# A Nanobody Against a Marinobacter Acyloxyacyl Hydrolase

An arginine, one residue from the end of the target chain, stood out as the only charged side chain in a site of strands and proline-rich loops. The target was acyloxyacyl hydrolase from Marinobacter, possibly a single domain of it, and the binder was a nanobody. All structures and binding effects described here were computed, and none was measured in a laboratory.

Target sequence: MKTLLRTSRQGLLVIGLGLIGAGAASGETLSLSGSYLPSEVVGGRLSYRSNPLPVVLPVGLGTPTLFLEFSLNSWVEYGRDDEAVTSLAVSPVLQWPLFADHASLFLEAGIGLAMIDFVQIGGRDLSSHFQFEDRIGLSWAYSGNQKSSLNFNIFHYSNAGLKQPNQGLNLLVLGWSYRL

Starting nanobody: QVQLVESGGGSVQAGGSLRLSCAASGSTSSIYIMGWFRQAPGKEREGVAALETVNGGTYYADSVKGRFTVSLDNAKNTVYLQMNSLKPEDTALYYCAATDNPLVVLGKPEDYEYWGQGTQVTVSA

Residues are numbered sequentially along each chain, not by an antibody scheme. Each trial mutated the best design so far, called the incumbent, and was compared with it.

## CDR3 beside Phe106 and Arg179

The first trial put glutamine in place of Gly57 in CDR2, with asparagine in place of Leu103 and isoleucine in place of Val104 in CDR3. In this model, they appeared to leave the nanobody worse at binding. Leu103 had rested against the target's Phe106, while the other two had only grazed Thr63 and Gln146, respectively. The variant could not be placed reliably. A polar amide may have suited the aromatic ring poorly, but no mutation was isolated.

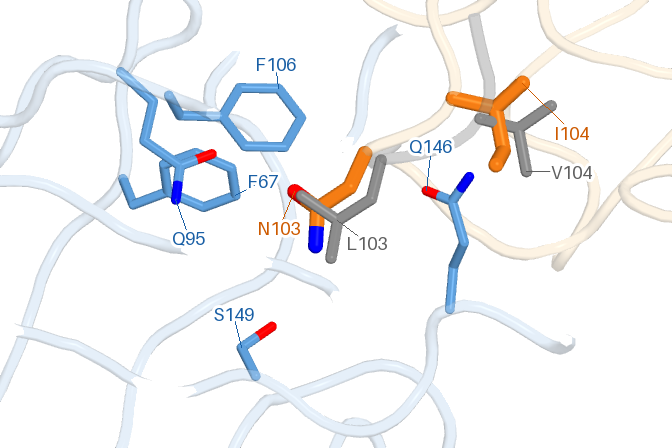
Asparagine in place of Leu103 and isoleucine in place of Val104 near the target's Phe106 and Gln146, with old side chains gray, new ones orange and target residues blue. Here and below, any dashes link polar atoms that lie close in one sampled model; some don't hold up in repeat predictions, and the text doesn't count them.

Carrying leucine in place of Asn101 in CDR3, the predicted complex appeared less stable than the incumbent. The asparagine had lain against the target's Arg179 and hydrogen-bonded to it. Leucine is similar in size but cannot accept that bond, which may explain why no dependable binding position emerged.

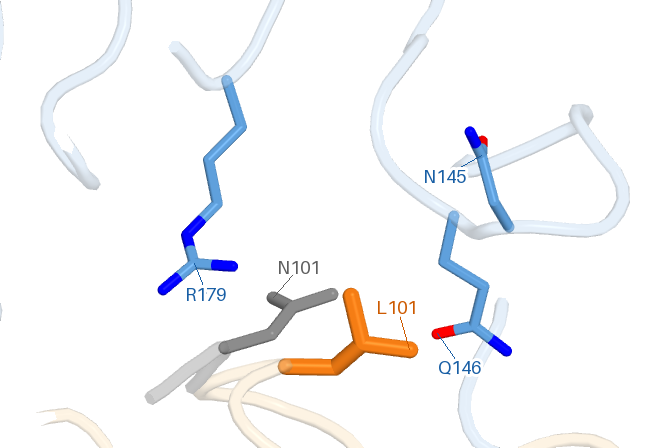
Leucine in place of Asn101, with the target's Asn145, Gln146 and Arg179.

If tested, serine in place of CDR3's Leu106 would be expected to come out behind the incumbent. The leucine had only brushed the target's Ala100, so contacts did little to explain the variant's uncertain placement.

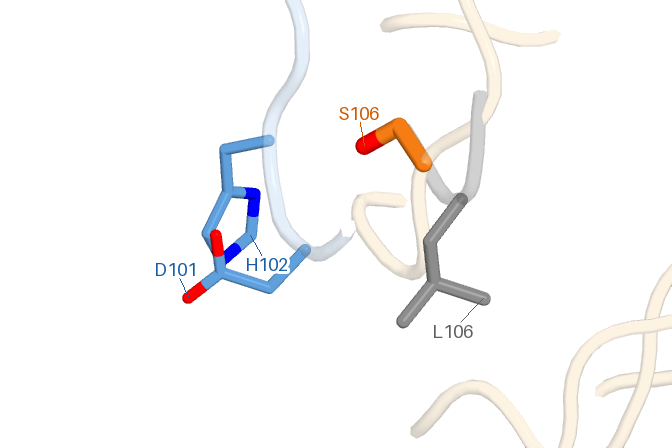
Serine in place of Leu106, with the target's Asp101 and His102.

## CDR2, CDR1 and the proline loops

Glycine in place of Tyr59 in CDR2 appeared, in this model, to weaken binding. The tyrosine had leaned on the target's Ala100. Glycine removed the whole side chain, and the nanobody found no convincing position.

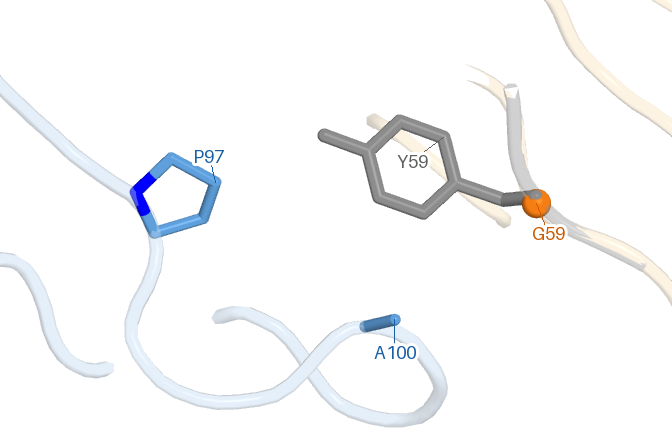
Glycine in place of Tyr59, overlaid on the earlier design's pose, with the target's Pro97 and Ala100.

With methionine in place of Tyr59, the computed complex looked less stable than the incumbent. Its geometry was again uncertain, so a flexible hydrophobic chain seemed a poor substitute. The ring may have mattered either against the target's Ala100 or as support for the nanobody's own loops.

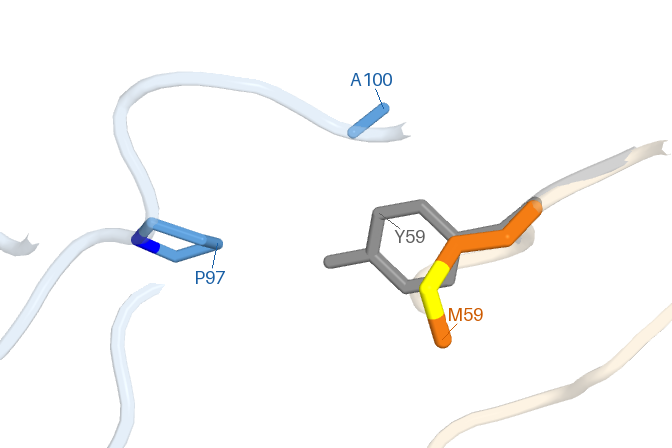
Methionine in place of Tyr59, overlaid on the earlier design's pose, with the target's Pro97 and Ala100.

Tyrosine in place of Gly57 was predicted to trail the incumbent in a test. The glycine had just reached the target's Thr63. A large ring might have disturbed this part of CDR2, but the modelled complex was too doubtful to tell.

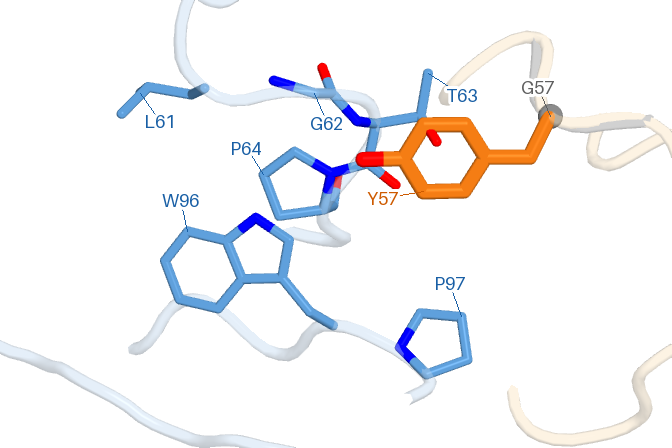
Tyrosine in place of Gly57, overlaid on the earlier design's pose, with the target's Thr63, Pro64 and Trp96.

The next trial combined glutamine in place of Tyr32 in CDR1, aspartate in place of Val54 in CDR2 and asparagine in place of Asp100 in CDR3. In the model, they made a poorer binder. Tyr32 had covered the target's Asn51 and Pro52, Val54 had met Pro52 and Pro54, and Asp100's backbone had hydrogen-bonded to Arg179. No reliable arrangement remained. Polar groups facing proline rings were a plausible cause, though the mutations were not separated.

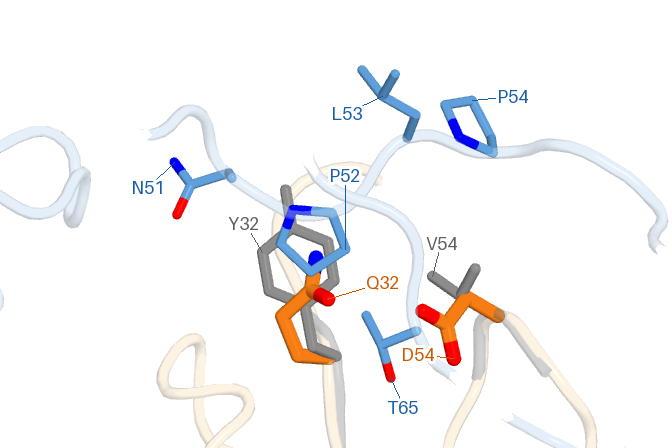
Aspartate in place of Val54 and glutamine in place of Tyr32, overlaid on the earlier design's pose, with the target's Asn51, Pro52 and Pro54.

## The polar sites at Gln146, Thr65 and Thr29

Carrying glutamine in place of Asp111 in CDR3, the predicted complex appeared more stable than the incumbent. The aspartate had skimmed the target's Gly144, whereas the longer, neutral amide hydrogen-bonded to Gln146, probably helped by its reach. The nanobody's Val105 also settled against the target's Phe106. This variant became the incumbent.

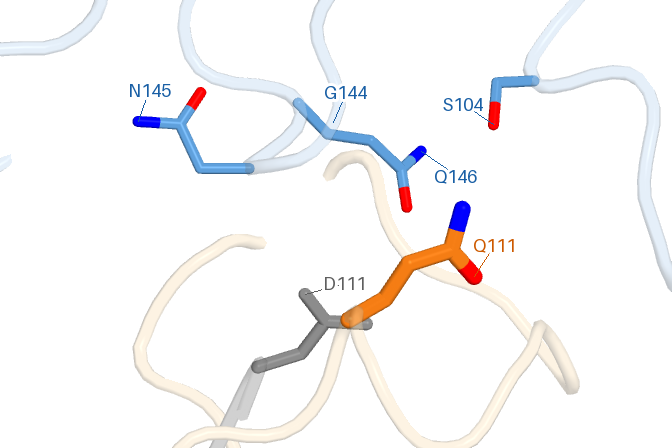
Glutamine in place of Asp111, with the target's Gly144, Asn145 and Gln146.

If tested, leucine in place of CDR2's Glu52 would be expected to fall behind the incumbent. Glutamate had hydrogen-bonded to the target's Thr65, which leucine could only lie against. The nanobody's Asn55 also lost its bond to the backbone of the target's Thr63. The threonine hydroxyl apparently favored a polar partner.

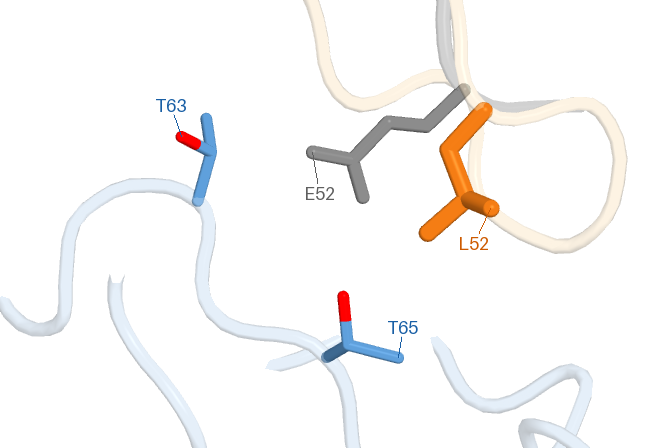
Leucine in place of Glu52, with the target's Thr63 and Thr65.

In this model, tyrosine in place of Pro102 in CDR3 appeared to leave the nanobody far better at binding. Proline had touched the target's Pro52 and Arg179. Tyrosine kept both, pressed against Phe67, and hydrogen-bonded to Thr29 and the backbone of Gly27. A broad ring with a polar tip seemed to suit this mixed surface.

Nearby, the nanobody's Asn101 traded bonds to the backbone of the target's Asn145 and Gln146 for bonds to the Gln146 and Arg179 side chains. Its Asp100 lost the backbone bond to Arg179, and its Val54 reached the target's Leu53. The mutation was carried forward.

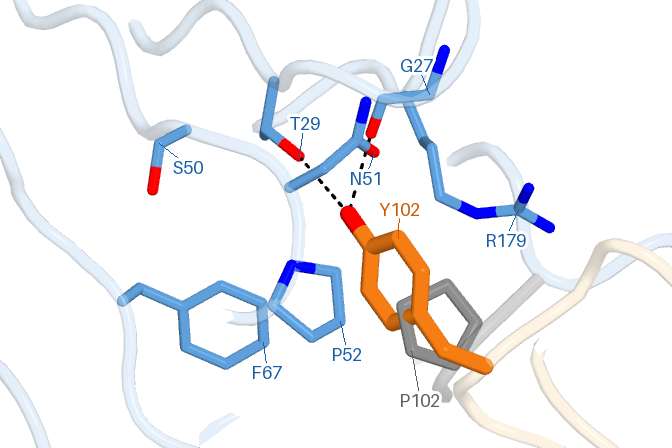
Tyrosine in place of Pro102, with the target's Gly27, Thr29, Pro52, Phe67 and Arg179.

## Around Asn101 and the CDR2 glycines

With serine in place of Tyr32, serine in place of Asp100 and aspartate in place of Asn101, the computed complex looked far less stable than the incumbent. Tyr32 had covered the target's Asn51 and Pro52, Asp100 had grazed Arg179, and Asn101 had bonded to Gln146 and Arg179. Aspartate might in principle pair with arginine, but this combination gave no trustworthy placement, and its own effect remained unknown.

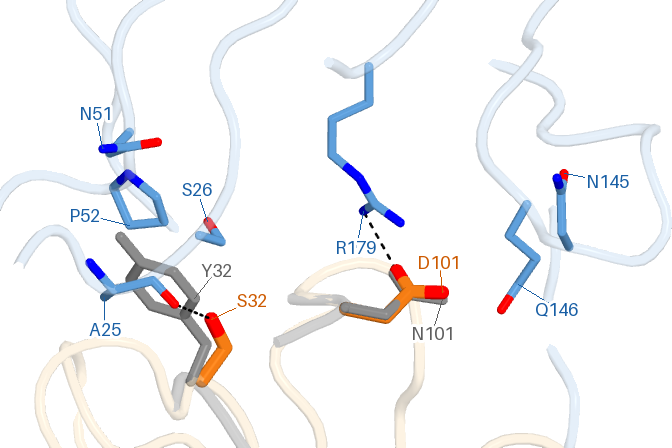
Aspartate in place of Asn101 and serine in place of Tyr32, with the target's Asn51, Pro52, Gln146 and Arg179.

Alanine in place of Gly57 was predicted to finish behind the incumbent if tested. Its methyl group made firmer contact with the target's Thr63, but the nanobody's Tyr59 came away from the target's Ala100. In this setting, the added contact apparently did not repay the adjustment.

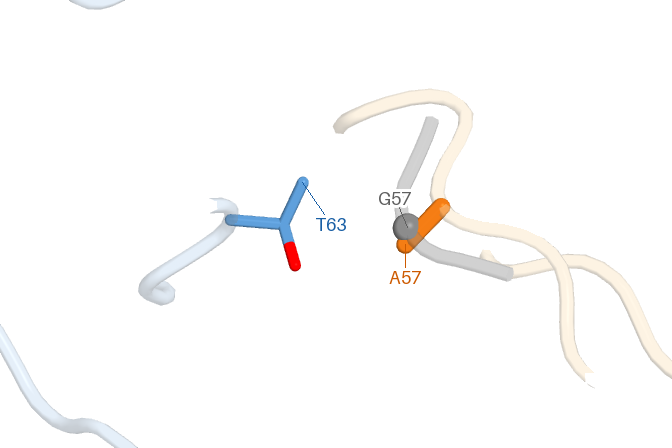
Alanine in place of Gly57, with the target's Thr63.

Leucine in place of Gly56 in CDR2, valine in place of Asn101 and asparagine in place of Leu103 appeared, in the model, to weaken binding greatly. Gly56 had scarcely met the target's Thr63, but Asn101 had bonded to Gln146 and Arg179, and Leu103 had lain against Phe106 and Gln146. The variant's position was unresolved. Swapping polar and hydrophobic character at both CDR3 sites was a likely, though unproven, cause.

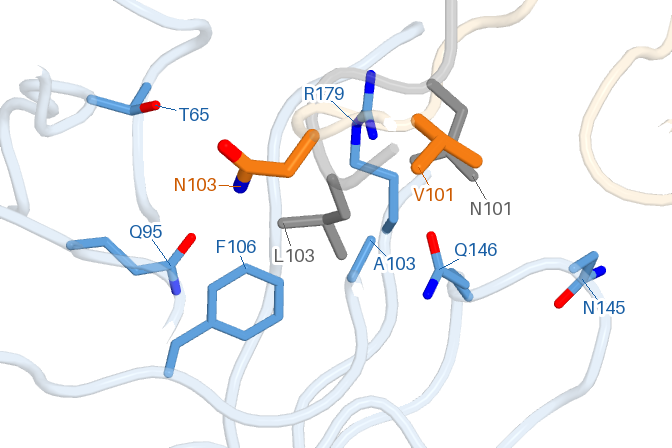
Asparagine in place of Leu103 and valine in place of Asn101, with the target's Phe106, Gln146 and Arg179.

Carrying threonine in place of Gly56, tyrosine in place of Gly57 and phenylalanine in place of Leu106, the predicted complex appeared much less stable than the incumbent. Faint contacts at positions 56 and 106 gave way to no lasting ones. Tyr57 lay on the target's Thr63 and bonded to the Pro64 backbone, and Tyr32 gained a bond to the target's Asn51. However, the nanobody's Asn55 lost its own bond to Pro64, while Tyr59 and Val105 left the target's Ala100 and Pro97, respectively. The new contacts seemed to come at the expense of established ones.

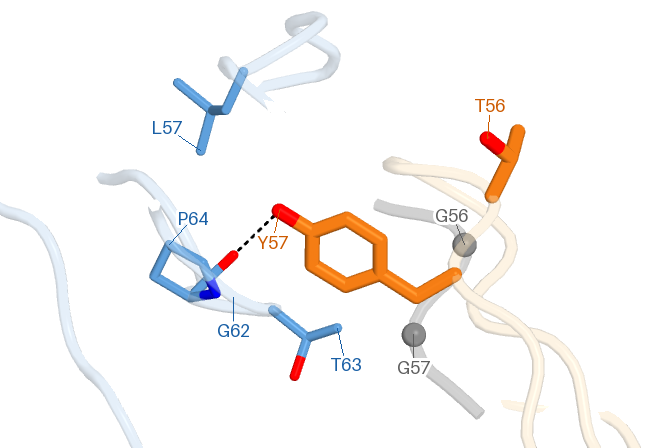
Tyrosine in place of Gly57 and threonine in place of Gly56, with the target's Gly62, Thr63 and Pro64.

## The Phe106 patch and the threonine pair

If tested, isoleucine in place of Leu103 would be expected to land far behind the incumbent. It kept contact with the target's Phe106 but exchanged Gln146 for Ala141. The nanobody's Asn101 lost its bond to Gln146 and its close fit against Arg179, and Val54 left the target's Leu53. A restored backbone bond from Asp100 to Arg179 and closer contact between Gln111 and Gln146 did not compensate. Branching nearer the backbone may have shifted CDR3.

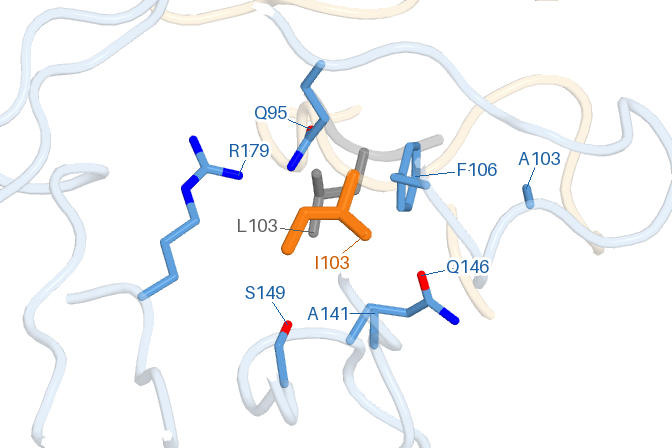
Isoleucine in place of Leu103, with the target's Phe106, Ala141, Gln146 and Arg179.

In this model, isoleucine in place of Tyr32, threonine in place of Gly57 and tryptophan in place of Leu103 appeared to make a far poorer binder. The original residues had met the target at Asn51 and Pro52, lightly at Thr63, and at Phe106 and Gln146, respectively. No credible arrangement replaced those contacts. Tryptophan may have been too bulky, but the trial could not single it out.

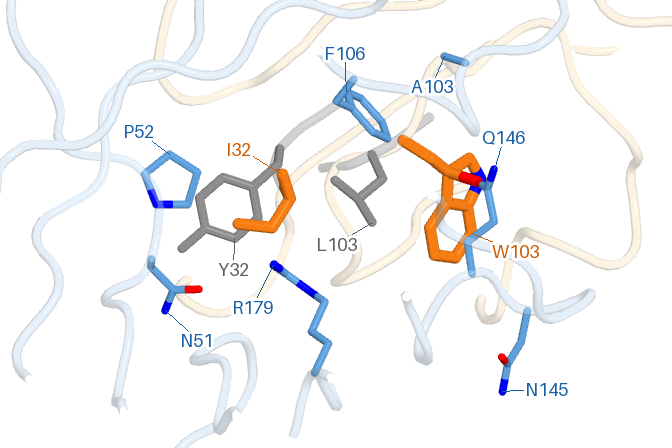
Tryptophan in place of Leu103 and isoleucine in place of Tyr32, with the target's Asn51, Pro52, Phe106 and Gln146.

With arginine in place of Glu52, alanine in place of Gly57 and aspartate in place of Gln111, the computed complex appeared more stable than the incumbent. Glu52 by then only skimmed the target's Thr63 and Thr65, whereas arginine hydrogen-bonded to Thr65, and Ala57 rested on Thr63. Restoring Asp111 gave up the bond to Gln146. The nanobody's Val54 also left the target's Leu53 and Pro54, and Tyr59 left Ala100. Since alanine alone had been unfavorable, arginine was a plausible contributor, but it was never tried separately. All three mutations were kept.

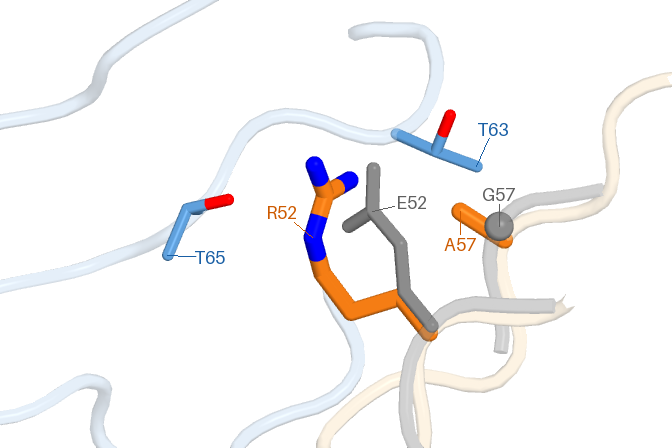
Arginine in place of Glu52 and alanine in place of Gly57, with the target's Thr63 and Thr65.

## The interface as a whole

This design was the best overall, with a confidently modelled interface and far better predicted binding than the starting nanobody. It differed from the start by Arg52, Ala57 and Tyr102.

Final nanobody: QVQLVESGGGSVQAGGSLRLSCAASGSTSSIYIMGWFRQAPGKEREGVAALRTVNGATYYADSVKGRFTVSLDNAKNTVYLQMNSLKPEDTALYYCAATDNYLVVLGKPEDYEYWGQGTQVTVSA

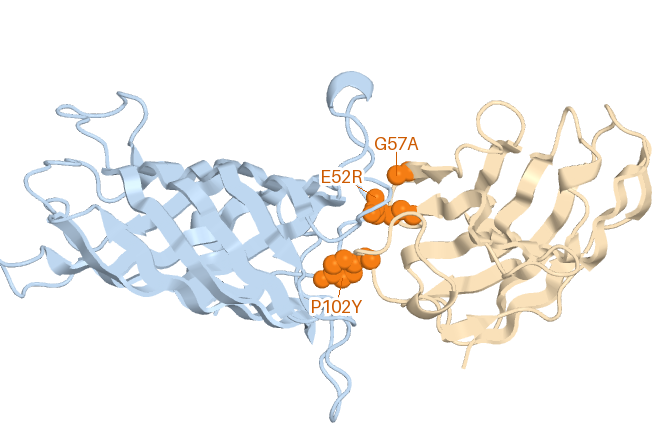
The whole final complex, with the target pale blue, the nanobody pale orange and side chains that differ from the start as orange spheres.

The predictions favored an interface built on three adjacent CDR3 residues. Position 101 suited an amide bonding to the target's Gln146 and Arg179. Position 102 suited tyrosine, with its ring against Pro52, Phe67 and Arg179 and its hydroxyl available to Gly27 and Thr29. Position 103 suited leucine against Phe106, where even its isomer fared poorly.

Around this core, the favored design set Tyr32 and Val54 against the target's Pro52, and Val105 against its Pro97, Ala100 and Ala103. A long polar side chain at position 52 bonded to Thr65, and Asn55 bonded to the Pro64 backbone. The predictions argued against hydrophobic replacements at nanobody positions 52 and 101, against bulk at 57, and against replacing Tyr59 or Leu106, even though their direct contacts were slight or dispensable.